Reading a nanobody interface with holo-ACP synthase

The target is holo-ACP synthase from Bradyrhizobium, the enzyme that attaches a phosphopantetheine arm to acyl carrier protein. The site considered here spans helices, a strand and neighbouring loops.

Target sequence: MKRRGIRYLERLFTANEIDAGTNRRDAAGFFARRFAAKEACAKALGTGITGRVGWHDIDISTDGLGAPKIALSGGALRRARRLAPKDSKISAHVSFTTARGICLAIVVVEATAVSIERIS

Starting nanobody (VHH) sequence: QVQLVETGGGLVQPGGSLRLSCAASGFTFDPILIGWARQVPGKGLEWVSYIFLGVFIYYQDSVKGRFTISRDNAKSTVYLQMNSLKPEDTAVYYCATSNSLFGFLLGVGSWGQGTQVTVSS

The two are predicted to dock like this:
Amino acid sequence: MKRRGIRYLERLFTANEIDAGTNRRDAAGFFARRFAAKEACAKALGTGITGRVGWHDIDISTDGLGAPKIALSGGALRRARRLAPKDSKISAHVSFTTARGICLAIVVVEATAVSIERIS
Amino acid sequence: QVQLVETGGGLVQPGGSLRLSCAASGFTFDPILIGWARQVPGKGLEWVSYIFLGVFIYYQDSVKGRFTISRDNAKSTVYLQMNSLKPEDTAVYYCATSNSLFGFLLGVGSWGQGTQVTVSS
Repeated sequence: MKRRGIRYLERLFTANEIDAGTNRRDAAGFFARRFAAKEACAKALGTGITGRVGWHDIDISTDGLGAPKIALSGGALRRARRLAPKDSKISAHVSFTTARGICLAIVVVEATAVSIERIS
Repeated sequence: QVQLVETGGGLVQPGGSLRLSCAASGFTFDPILIGWARQVPGKGLEWVSYIFLGVFIYYQDSVKGRFTISRDNAKSTVYLQMNSLKPEDTAVYYCATSNSLFGFLLGVGSWGQGTQVTVSS
């Protein structure tokens, strides 16, 4: 990766995302998918990427089975908590698809009630 | 606000070459996506080539090997070198930028006024 390219990557992606994507055969696709997911996540929060919801506030990773995961932090997490009912659990989910060189990401951010299984 | 000005269009014979330039101006010019689209007469708008994250380059299949996109960051200028031109390359060519991948691919972003390229005997 050229030094100019790494400057763009550091602006948009976390160190973990860069480490996971660097030296991959399809680095362009890897970063395009994560960029699309971050953009979709910010739109789901109702803000887009702003001074309050930054690129590094949204981290895209994979679990041990290869499924994509989203973690919110900083401004993104604060924004999600403002939208959610008090005492709710916030979850974010991502799915990718690629067709004809186009990468699509769909992100759903949800708030679910904390389970209280012994309700009168 | 980014402003984009295309130059370099014109009339050229089949097999000829043209170099399009897109000069950008604004406070900070560091777009995540910048590239070239064209509107072919009687058809819709289609992407020709673009640069993603400063380093990842896309080319439409019909122009691969004939067209080369490049960027001069010191001059805030993006180029499209068009070689081996064919009559089907006749179109209005637009420069476009965006910081949104979905917006860019859907045609939302900053666009120039366009420059006509005509390939004809």

Every structure and outcome described here is predicted by computation, and none has been measured. Residues are numbered sequentially along each chain, without an antibody numbering scheme. Each candidate mutates the binder and is compared with the parent sequence, meaning the best design so far.

Q: The starting nanobody has no reliable placement on the target, so its contacts are unknown. What does L101F, from leucine to an aromatic ring in CDR3, do?

A: The ranking hardly moves, and the parent sequence stays. The placement remains too uncertain to interpret.

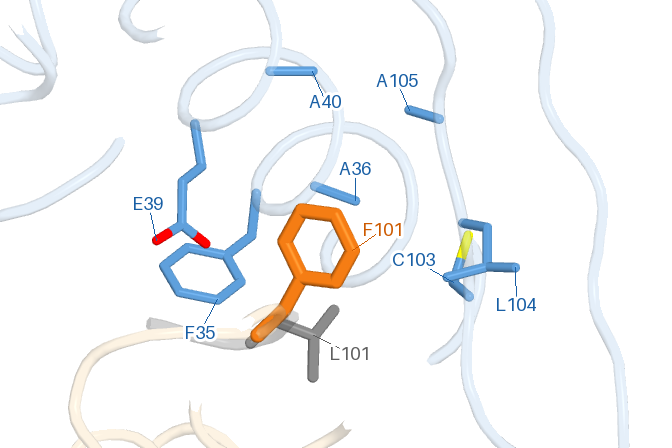
L101F is shown near target F35, A36 and C103, with the old side chain gray, the new one orange and target residues blue. These views use one predicted model apiece and draw its polar contacts as dashes; the description keeps to bonds found in a majority of the models.

Q: With contacts still unknown, what about F52I/S100W, which removes a ring from CDR2 and adds a large one to CDR3?

A: This candidate ranks worse. No dependable complex emerges, and the two mutations cannot be judged separately.

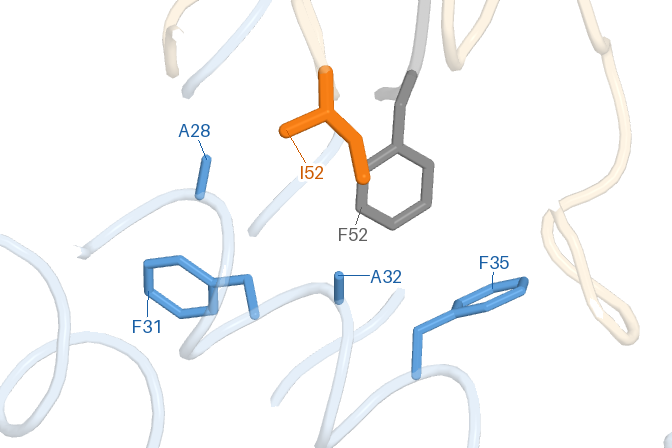
F52I is shown beside target A28, F31, A32 and F35.

Q: S100E/F102Y adds a negative charge and a phenolic hydroxyl at CDR3 positions with no established partners. How does it fare?

A: The predicted effect is neutral, and the pair is not kept. Where the binder sits is still unresolved.

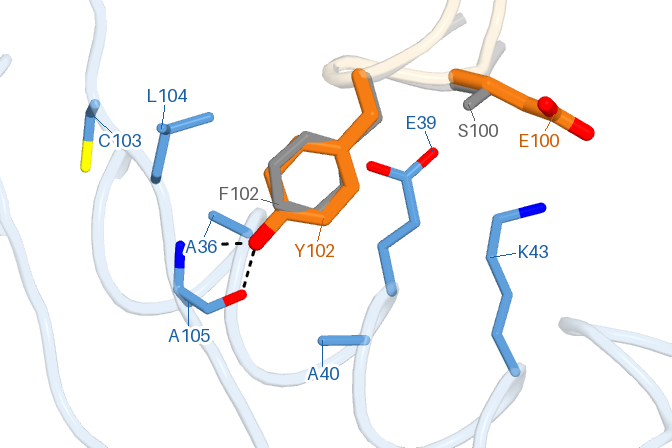
S100E/F102Y is shown near target E39, K43 and L104.

Q: F102L/F104L turns two CDR3 phenylalanines, neither with known contacts, into smaller leucines. What follows?

A: A predicted gain makes this the parent sequence. The binder now has a defined placement, with its L102 grazing target E39, K43 and L104, while its own L104 makes no lasting contact. Less bulk may let the loop settle, though either mutation could be responsible.

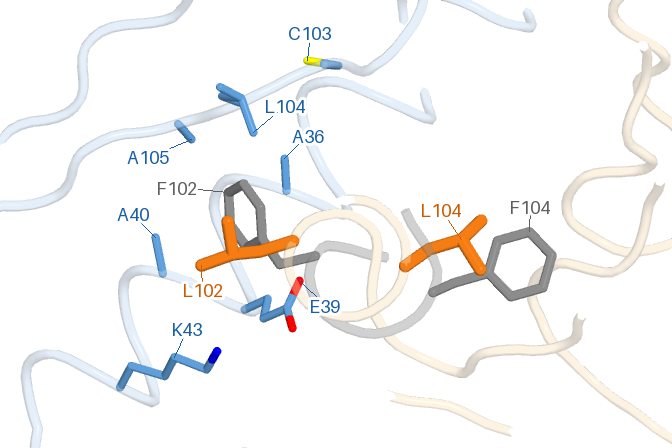
F102L/F104L is shown with target E39, K43 and L104.

Q: Binder G103 in CDR3 has no consistent partner on the target. What happens when G103A adds a methyl group?

A: It ranks about the same and is set aside. The alanine finds no partner either. Elsewhere, target R4 forms a salt bridge with binder D30 but also comes near the like-charged framework R71, effects that may offset each other.

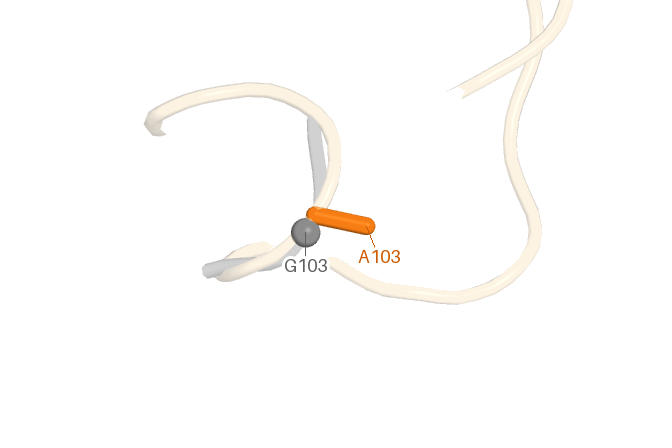
G103A is shown with no target residue near enough to draw.

Q: Binder S100 in CDR3 hydrogen-bonds to target E39. How does S100M compare?

A: It is expected to hurt, and the placement becomes uncertain. Methionine is longer and lacks a hydroxyl, so it probably suits this charged neighbour poorly.

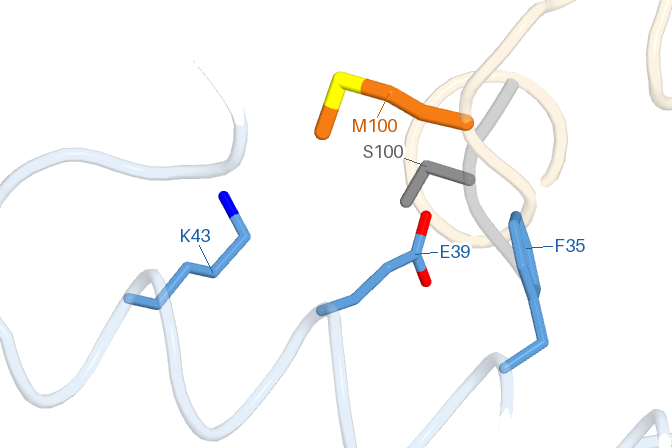
S100M is shown near target F35, E39 and K43.

Q: Binder L101 rests against target F35, A36 and I102. What does L101W do in this hydrophobic patch?

A: The predicted effect is negative, with no trustworthy complex to inspect. Tryptophan's double ring may be too large for the space.

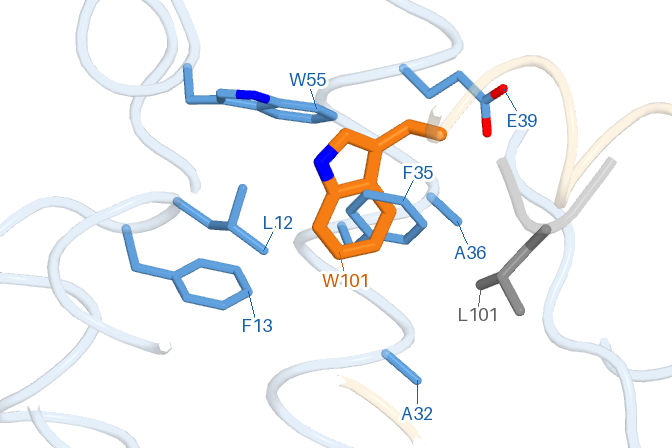
L101W is laid onto the earlier design's pose, near target A32, F35, A36 and E39.

Q: Binder F52 in CDR2 nestles against target F31, A32 and F35. What comes of trying another ring with F52H?

A: The predicted loss is large, and the binder no longer has a clear position. A smaller, more polar ring is likely a poor match for this nonpolar helix face.

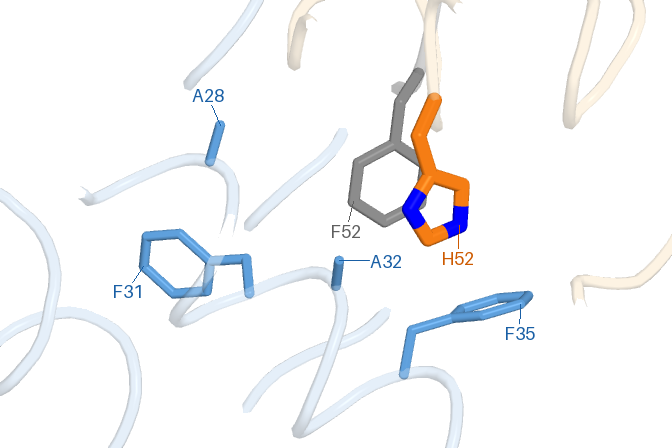
F52H is shown against target F31, A32 and F35.

Q: Binder D30 in CDR1 touches target Y8 and forms a salt bridge with target R11. What is the effect of D30N?

A: The modelled interaction gets weaker, and its geometry becomes unreliable. Asparagine keeps roughly the same shape, which suggests that the negative charge matters beside the target's arginines.

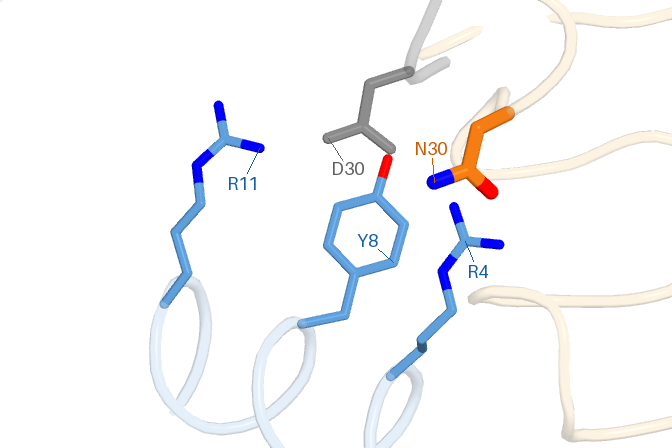
D30N is shown near target R4, Y8 and R11.

Q: Binder L101 still contacts target F35, A36 and I102. How does L101F fare with F102L/F104L in place?

A: It ranks far better and becomes the parent sequence. Binder F101 lies against target A32, F35, I102 and C103. Binder Y58 gains packing and a hydrogen bond to the backbone at target R100, and binder S100 presses against target E39, while binder F56 leaves target M1. Phenylalanine plausibly fills the patch better than leucine without tryptophan's bulk. The same mutation was neutral in the starting nanobody, so its benefit appears to depend on the neighbouring leucines.

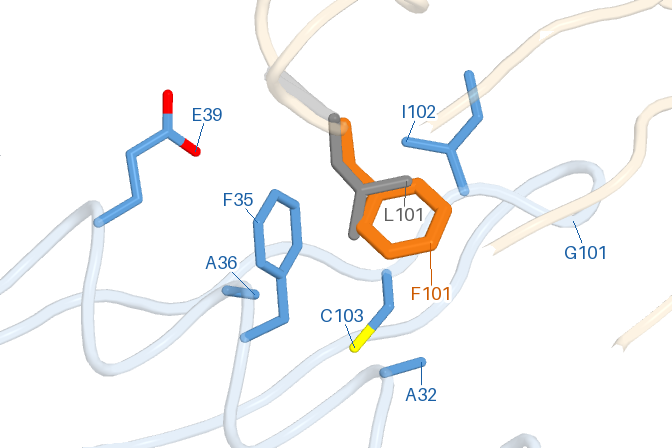
L101F is shown among target A32, F35, I102 and C103.

Q: Binder T28 in CDR1 makes no regular contact with the target. What does the much larger side chain of T28W change?

A: There is no clear predicted gain or loss, so the parent sequence stands. The tryptophan does not engage the target. Binder F56 regains target M1, while binder S100 loses its hydrogen bond and packing with target E39.

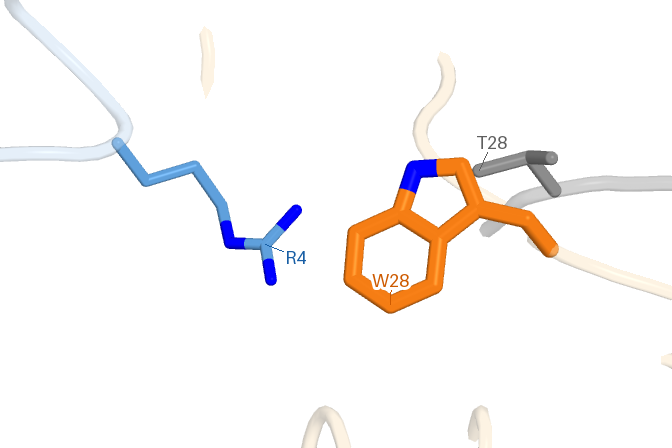
T28W is shown with target R4.

Q: Binder I32 in CDR1 leans on target F35. What happens with I32P?

A: The predicted effect is positive, and the mutation is carried forward. Proline keeps the contact with target F35, while binder D30 loses a hydrogen bond to target Y8. These contacts do not explain the gain, but proline may stiffen the loop in a useful shape.

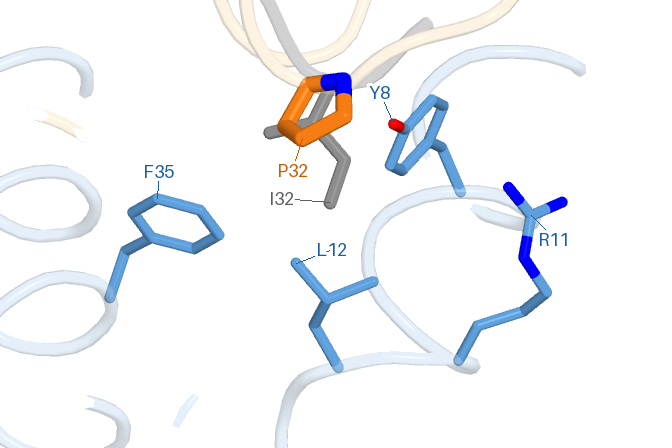
I32P is shown near target Y8, R11, L12 and F35.

Q: Binder Y50 in CDR2 touches target G101 and hydrogen-bonds to its backbone, while binder F101 meets target A32, F35, I102 and C103. How does Y50Q/F101Y rank?

A: It ranks far worse, leaving no reliable placement. Glutamine may fail to reproduce the tyrosine's contacts, or the new hydroxyl at binder position 101 may be costly to bury. This candidate cannot distinguish the two.

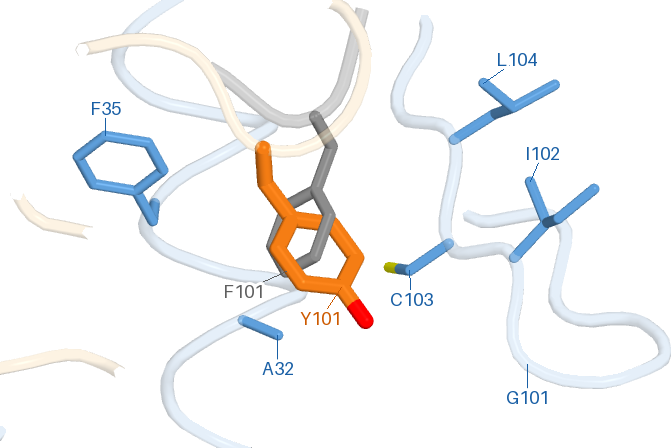
F101Y is shown among target A32, F35, I102 and C103.

Q: Binder V55 in CDR2 only brushes target G5, and binder V108 in CDR3 has no stable contact. What does lengthening both with V55I/V108I do?

A: The modelled interaction is essentially unchanged, and neither mutation is kept. Binder I55 now sits against target G5 and L9, while binder I108 stays unengaged. Added contact does not always improve a ranking.

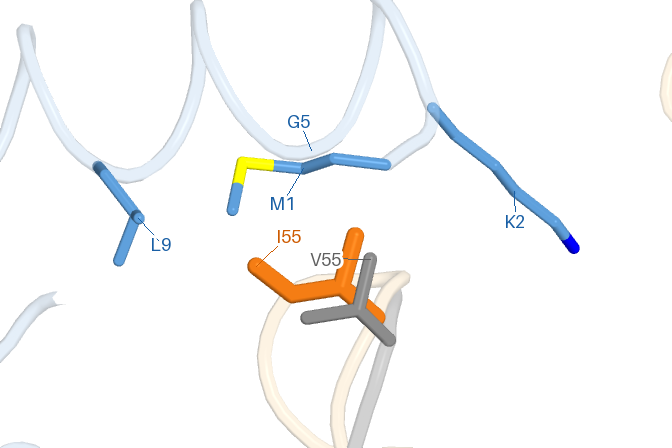
V55I is shown near target M1, K2, G5 and L9.

Q: Binder G103 still lacks a target partner. What does G103A do now that the parent sequence includes L101F and I32P?

A: This time it brings a predicted loss. The alanine remains unengaged, although binder P32 gains contact with target Y8 and binder L105 with target L104. The contacts do not account for the result. Perhaps this version of the loop depends more on glycine's flexibility than the earlier one did.

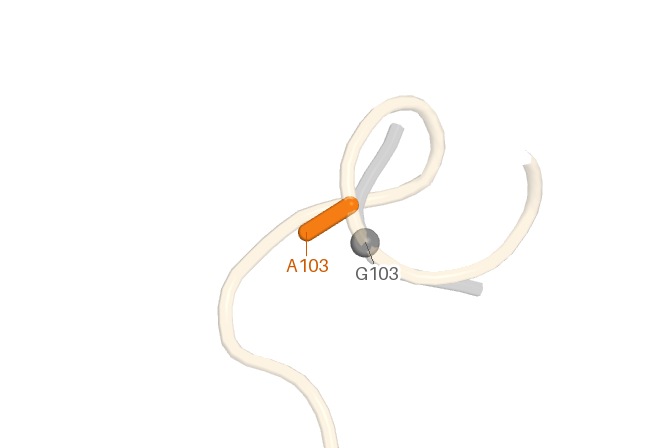
G103A is shown without target residues, as none is close enough.

Q: Binder F52 continues to contact target F31, A32 and F35. What does F52I do on its own?

A: The modelled interaction gets much weaker, and the placement is no longer dependable. Since both isoleucine and histidine fare badly, this position seems to need a side chain that is both aromatic and nonpolar.

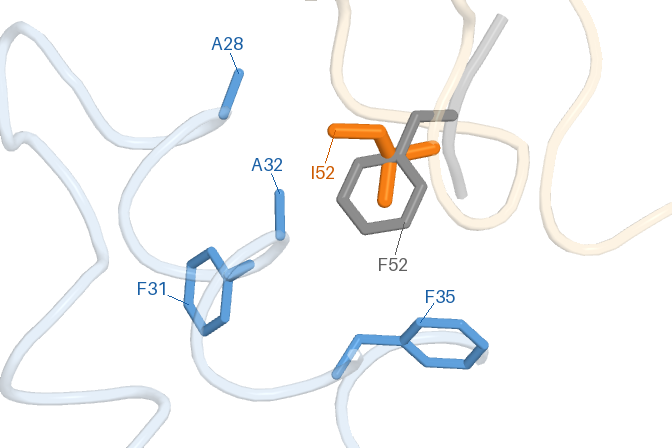
F52I is shown against target A28, F31, A32 and F35.

The best design overall carries I32P/L101F/F102L/F104L. It ranks far better than the start, and its interface is predicted with moderate confidence.

Final sequence: QVQLVETGGGLVQPGGSLRLSCAASGFTFDPPLIGWARQVPGKGLEWVSYIFLGVFIYYQDSVKGRFTISRDNAKSTVYLQMNSLKPEDTAVYYCATSNSFLGLLLGVGSWGQGTQVTVSS

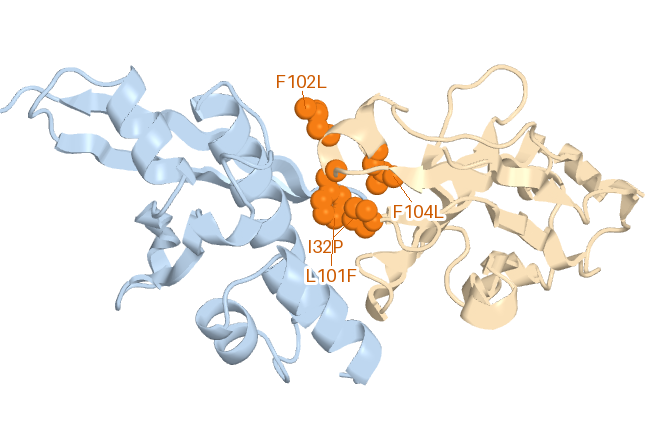
The whole final complex shows the target in pale blue and the binder in pale orange, with side chains that differ from the start as orange spheres.

The predictions favor a hydrophobic core around target F35, built from phenylalanines at binder positions 52 and 101 with proline at 32 alongside. In CDR3 they favor the leucine pair at 102 and 104, tested only together, and glycine at 103. Binder L102 and L105 cover target strand residues L104 and I102, respectively. Binder L53 meets target Y8 and F13, and binder F56 meets target A27, A28 and F31, though neither binder position was varied.

Around that core, the predictions favor specific polar partners. Binder D30 supplies a negative charge near the target's arginines, pairing with R4 in the final model, and binder S100 offers a small hydroxyl side chain to target E39. Binder Y50 and Y58 hydrogen-bond to the target backbone at G101 and R100.

Changes to the binder that are expected to hurt include histidine or isoleucine at 52, tryptophan at 101, methionine at 100, asparagine at 30, the Y50Q/F101Y pair and, in the final loop, alanine at 103. Extra bulk at 28, 55 and 108 brings no predicted benefit.